The starting design is a 63-residue minibinder that lays two helices against a Uma2 family endonuclease from Actinoplanes.

Target sequence: MTAATSDMPPQGGWTAADLDRTPEDGIRREIYDGELHVTPSPSSIHQALSGFLFYFLSASCPEHLFVSLANDIVLSPDRTYIPDLLVANFEAARSGTGKFAARDVVLAVEIVSPSTKNADRVTKPTYYAQAGIPFYWLIETGGGLSVAAYELNTETTAYEPIGSFDGDDTIRLERPWPIAIPLSAVRPRNL

Starting design: MKRRKLKDLSNKEMRLYYRYMALAQALIYLYAGGEGDSPEFKKHAKELKKLYEEYRKVMYPPR

Co-folded model of the target and the binder:
Amino acid sequence: MTAATSDMPPQGGWTAADLDRTPEDGIRREIYDGELHVTPSPSSIHQALSGFLFYFLSASCPEHLFVSLANDIVLSPDRTYIPDLLVANFEAARSGTGKFAARDVVLAVEIVSPSTKNADRVTKPTYYAQAGIPFYWLIETGGGLSVAAYELNTETTAYEPIGSFDGDDTIRLERPWPIAIPLSAVRPRNL
Amino acid sequence: MKRRKLKDLSNKEMRLYYRYMALAQALIYLYAGGEGDSPEFKKHAKELKKLYEEYRKVMYPPR
């Protein structure tokens, strides 16, 4: 069970700046409308999938982009999310802060877990779209491995599907760059 | 030896730093996910060993 918050905000709710004053203790702290959310450690299946995806995305990633695991996206002063993976402009990564402004993020990837179902399926993509993040991937593991890829329609401020992959499919997309990742190559042994 | 600061790296050196960090992080996640004895883990660990020598020269140069 994810604890919604264990700390009281200093004044008027949590902000991205307040996270800078938290200890570097490995705890993932997200901010939803000023409210601090702490997520539990991911499962072994989730971690293996993240590791495989990180490797394959990084291996083909263009030089102007950078793949990152579990780093913050600051969407607004009162909203900061930590996608399982993100892809950002390389120049943004040079700061070394581990925090990315939404304008520098090209792709956010969420792997659904029991504690994150509604956030990954509804809340996060809503706010990623509002922040202008061009691509979003939702990855499900509950009924076998599946990947749903989305591209932002800037006229509607909504994600539209650009690919759906399951079974022995290959993730095959032309944007944000030519991507070809067989699901068999990233499937953890226990999934 | 003193670790160089990221702001002082050239673009080429910074890309090497990130390639190393990405591979190392992937291996940590794969190991924690129970894939530490898989052929994929062993292949990537060999790549990491090769990349480490270049990473070390960039981040911890001789005086």

The binder's first helix runs from target Phe90 and Arg94, past Phe66 and Leu69, to a target helix bearing Gly51, Phe52, Phe54 and Tyr55. The connecting loop meets target Arg189, and the second helix returns over Phe52 and Tyr55.

All structures and effects on binding here come from computation, not experiment. Each step makes one or more swaps in the incumbent, the best design so far, and is compared with it.

## Step 1: Position 11

Swapping Asn11 to Val, early in the first helix, makes the modelled interaction far weaker. Asparagine hydrogen-bonds to target Arg94, while the variant cannot be placed reliably. A nonpolar, beta-branched side chain may suit this end of the helix poorly. Asn11 stays.

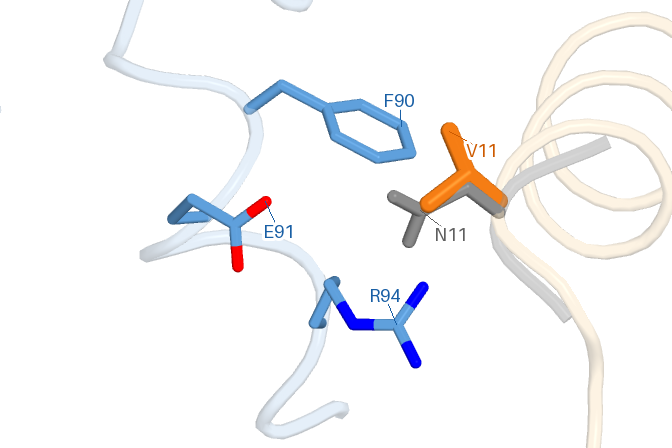
Asn11 to Val, laid onto the earlier pose, with the old side chain gray, the new one orange, and target Phe90, Glu91 and Arg94 blue. Only one of the repeated predictions is pictured each time, with dashes for its possible hydrogen bonds; the description keeps to bonds found in a majority of the models.

## Step 2: Positions 9 and 29

With Leu9 to Ser and Tyr29 to Trp, predicted affinity is far lower. Leu9, in the opening loop, hydrogen-bonds through its backbone to target Arg94, and Tyr29, on the first helix, lies against target Gln47, Ser50 and Leu69. Tryptophan may be too bulky there, but no dependable complex emerges and either swap could be responsible. Both are dropped.

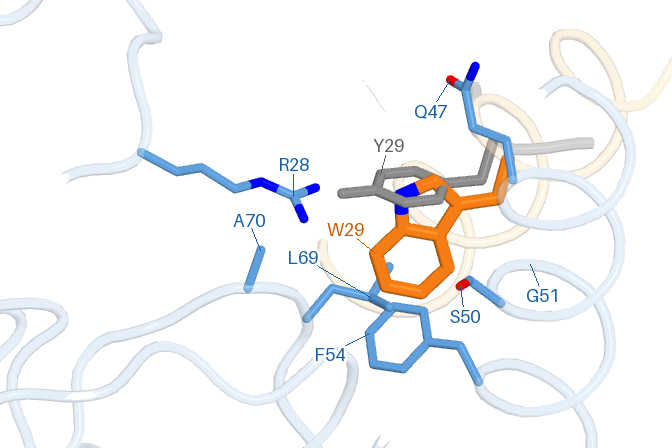
Tyr29 to Trp, overlaid on the earlier pose near target Arg28, Gln47, Ser50 and Leu69.

## Step 3: Positions 26 and 37

Pairing Ala26 to Arg with Asp37 to Glu is predicted to be strongly deleterious. Ala26, on the first helix, grazes target Gly51, Phe54 and Tyr55, while Asp37 in the loop forms a salt bridge with target Arg189. Burying arginine's charge in that aromatic patch could be costly, though the variant's placement is uncertain and the longer acid may contribute. The incumbent stands.

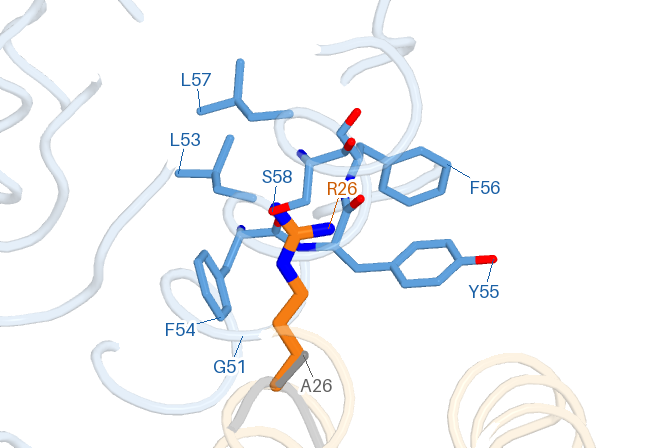
Ala26 to Arg, superimposed on the earlier pose beside target Gly51, Phe54 and Tyr55.

## Step 4: Positions 11 and 40

Together, Asn11 to Asp and Glu40 to Ser are predicted to be neutral. Asp11 forms a salt bridge with target Arg94 but sits near the like charge of target Glu91. On the second helix, Ser40 loses most of glutamate's contact with target Phe52, and binder Tyr29 also slips off target Gln47. Gains and losses may cancel, and neither swap is kept.

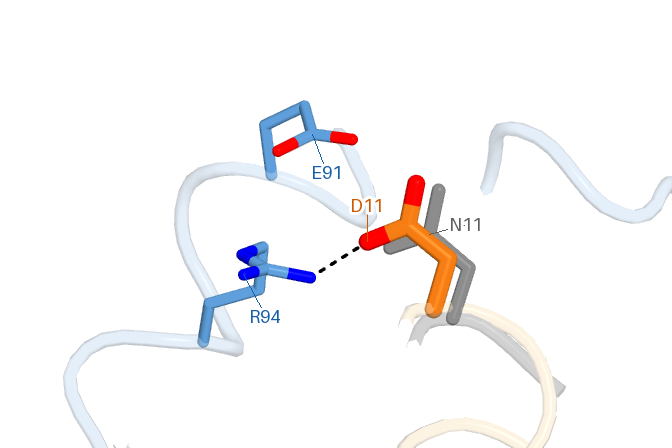
Asn11 to Asp, with target Glu91 and Arg94.

## Step 5: Positions 26 and 40

After Ala26 to Leu and Glu40 to Ile, the modelled interaction gets stronger. Leu26 settles against target Gly51, Phe54 and Tyr55, which alanine hardly reaches. Ile40 keeps the contact with target Phe52 and adds Tyr55 and Phe56.

Nearby, target Tyr55 takes a hydrogen bond with binder His44 in place of Glu47 and parts from binder Leu23, while binder Leu30 leaves target Ala48. Covering aromatic rings with nonpolar side chains probably explains the gain, though neither swap can be credited alone. Both enter the incumbent.

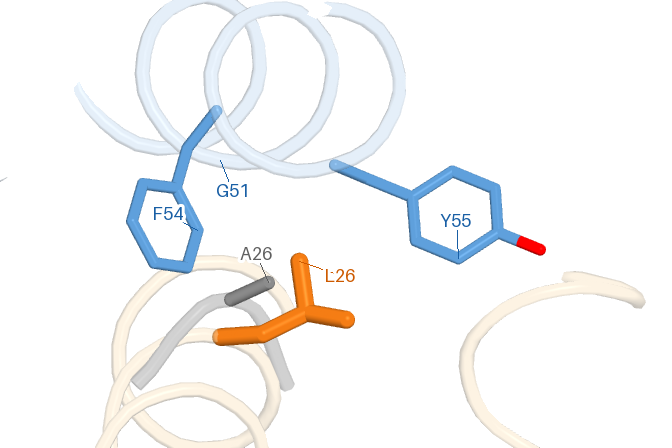
Ala26 to Leu, with target Gly51, Phe54 and Tyr55.

## Step 6: Position 22

Changing Ala22 to Gly, midway along the first helix, gives far higher predicted affinity. Alanine's methyl group rests on target Phe54, whereas glycine only brushes it. The contacts do not explain the gain, and glycine usually destabilizes helices. Removing the methyl may let the helix seat more comfortably beside the ring. Gly22 is carried forward.

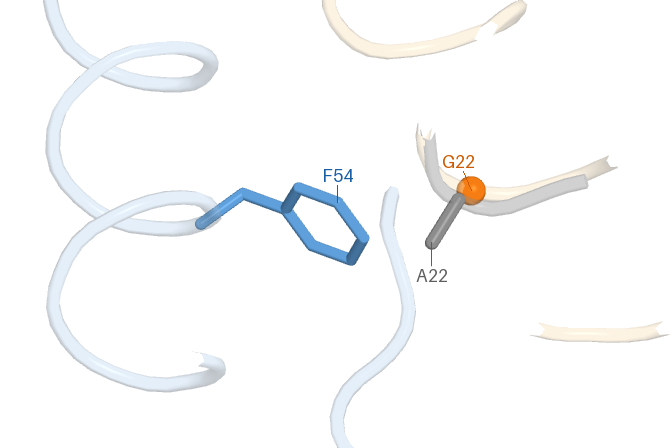
Ala22 to Gly, beside target Phe54.

## Step 7: Positions 14 and 18

Met14 to Trp and Tyr18 to Met, both on the first helix, make the modelled interaction weaker. Trp14 retains methionine's contacts with target Phe90 and Arg94 and adds Ala93. Tyr18 touches target Phe66 and Ala93 and hydrogen-bonds to the latter's backbone, whereas Met18 touches Phe66 and Phe90 without that bond. Tryptophan's bulk or methionine's flexibility could be the cost. Neither is retained.

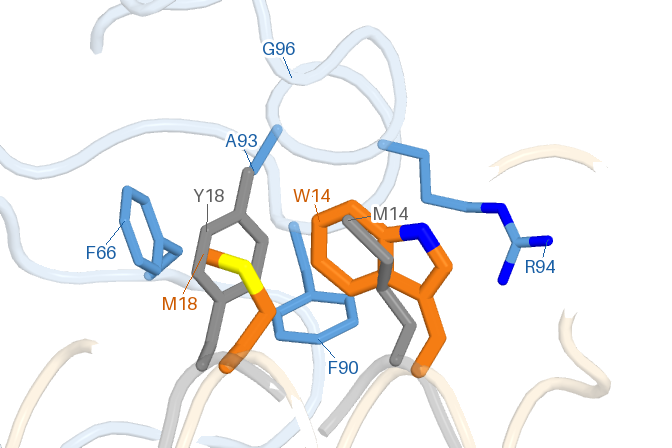
Met14 to Trp and Tyr18 to Met, among target Phe66, Phe90, Ala93 and Arg94.

## Step 8: Position 29

Swapping Tyr29 to Ala lowers predicted affinity. In the incumbent, tyrosine hydrogen-bonds to target Arg28 and spreads across Gln47, Ser50 and Leu69. Alanine scarcely reaches this surface, and a new hydrogen bond from binder Tyr18 to the backbone of target Gly96 apparently cannot compensate. Tyr29 stays.

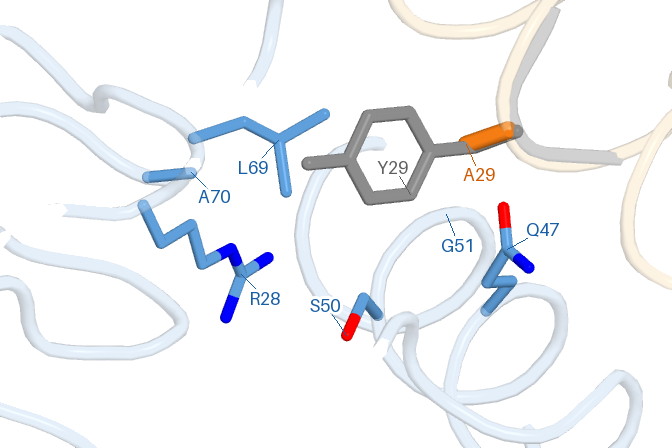
Tyr29 to Ala, with target Arg28, Gln47, Ser50 and Leu69.

## Step 9: Position 29

Tyr29 to Gln is predicted to be deleterious. Glutamine still meets target Leu69 and hydrogen-bonds to Ser50, but loses the bond to Arg28 and the packing against Gln47. This site seems to prefer tyrosine's combination of a broad ring and a polar tip, which the incumbent keeps.

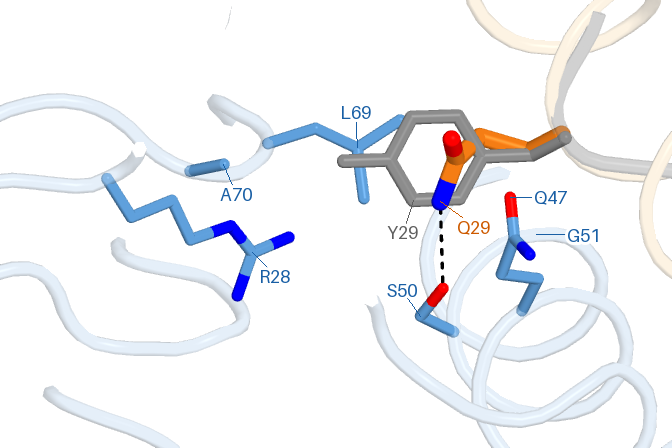
Tyr29 to Gln, with target Arg28, Gln47, Ser50 and Leu69.

## Step 10: Positions 11 and 18

With Asn11 to Glu and Tyr18 to Ile, predicted affinity is about unchanged. Glu11 loses the hydrogen bond to target Arg94, Ile18 trades target Phe66 and Ala93 for Phe90, and binder His44 loses its hydrogen bond to target Tyr55.

Other contacts may compensate: the backbone of binder Leu6 bonds to target Arg94, binder Met14 reaches target Ala93, and binder Gln25 bonds to the backbone of target Leu69. Neither swap is adopted.

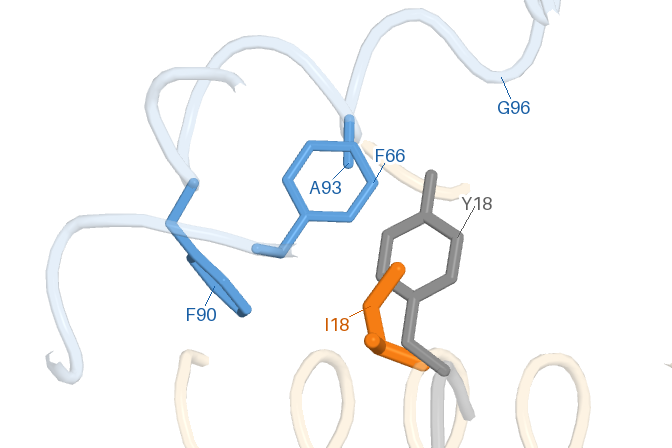
Tyr18 to Ile, with target Phe66, Phe90, Ala93 and Gly96.

## Step 11: Position 18

On its own, Tyr18 to Leu is predicted to be neutral. Leucine gives up the hydrogen bond to target Ala93 but nestles among Phe66, Phe90 and Ala93. Binder Leu6 and Met14 again pick up target Arg94 and Ala93, respectively. The hydroxyl therefore appears dispensable when other contacts fill in. The incumbent retains Tyr18.

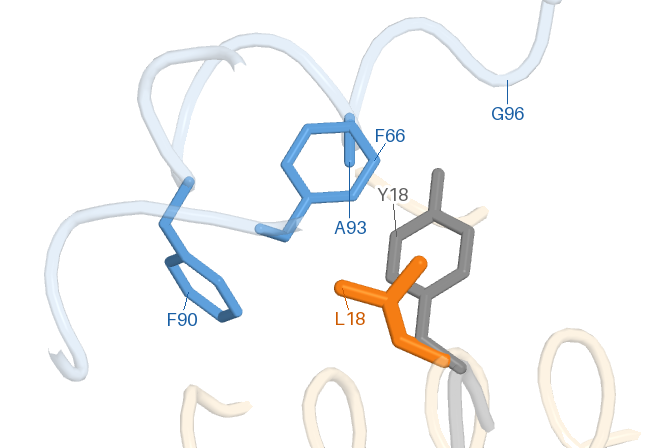
Tyr18 to Leu, with target Phe66, Phe90, Ala93 and Gly96.

## Step 12: Position 25

After Gln25 to Leu on the first helix, the modelled interaction gets weaker. Both side chains lean on target Leu69, so the contacts offer no explanation. A polar amide may be more comfortable beside this target loop, and Gln25 stays.

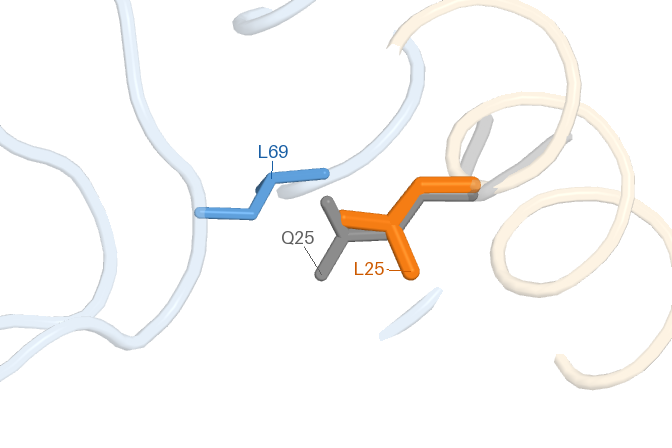
Gln25 to Leu, beside target Leu69.

## Step 13: Position 32

Ala32 to Gly, at the end of the first helix, leaves predicted affinity much the same. Either residue only skims target Ser44 and Gln47, suggesting that the methyl group contributes little here. Ala32 remains.

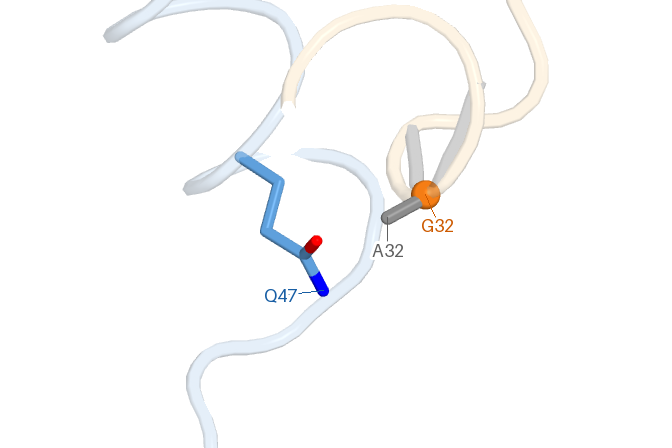
Ala32 to Gly, beside target Gln47.

## Step 14: Positions 9 and 34

Combining the loop swaps Leu9 to Ala and Gly34 to Ser gives lower predicted affinity. Ala9 preserves the backbone hydrogen bond to target Arg94. Ser34 makes one to target Arg189, which glycine only grazes in this comparison, and binder Gly33 gains one to target Ser44. These contacts do not account for the decline, which might reflect losing leucine's bulk or glycine's flexibility. Both swaps are discarded.

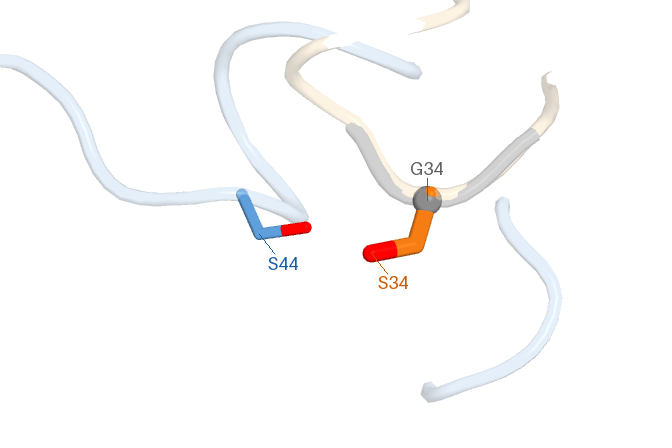
Gly34 to Ser, with target Ser44.

## Step 15: Positions 11 and 40

Together, Asn11 to Asp and Ile40 to Phe are predicted to be beneficial. Asp11 turns the hydrogen bond with target Arg94 into a salt bridge. Phe40 sets its ring against target Phe52 and Tyr55, giving up isoleucine's contact with Phe56. Charge pairing, aromatic packing or both may be responsible, since neither swap is tested alone. Both are kept.

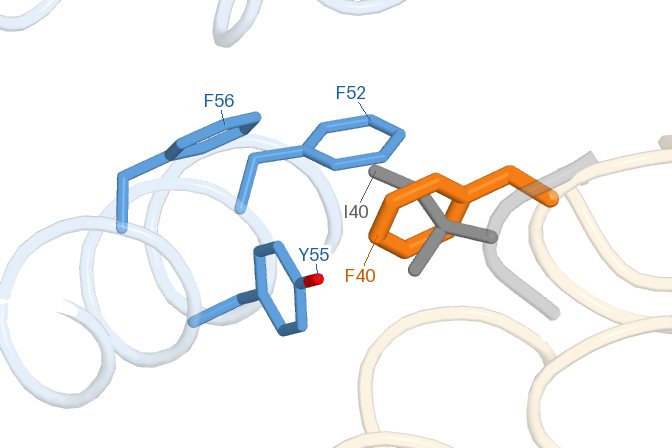
Ile40 to Phe, with target Phe52, Tyr55 and Phe56.

## What this target wants

The best design carries Asp11, Gly22, Leu26 and Phe40, and its predicted affinity is far higher than the starting design's.

Final design: MKRRKLKDLSDKEMRLYYRYMGLAQLLIYLYAGGEGDSPFFKKHAKELKKLYEEYRKVMYPPR

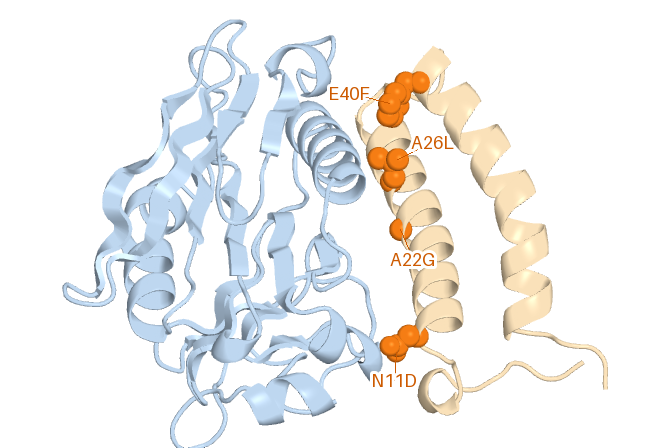
The final complex, with the target pale blue, the binder pale orange, and side chains that differ from the start as orange spheres.

The predictions favor nonpolar cover for the target helix spanning Gly51 to Tyr55, supplied by leucine at binder position 26 and a large hydrophobic residue at 40, alongside Leu30 and His44. At 22, facing target Phe54, they favor glycine over alanine, the only gain traced to a single swap.

Near target Leu69, the preferred binder residues are Tyr29 and Gln25. Binder Met14 and either tyrosine or leucine at 18 cover target Phe66, Phe90 and Ala93. Toward the edges, binder position 11 suits asparagine or aspartate opposite target Arg94, while binder Glu35 and Asp37 engage target Arg189.

The predictions argue against valine at 11, leucine at 25, and alanine or glutamine at 29. Arginine at 26, tryptophan at 14 or 29, and small replacements for Leu9 also merit caution, although each appears only with another swap that may share the blame. Extra contacts alone do not ensure a stronger modelled interaction.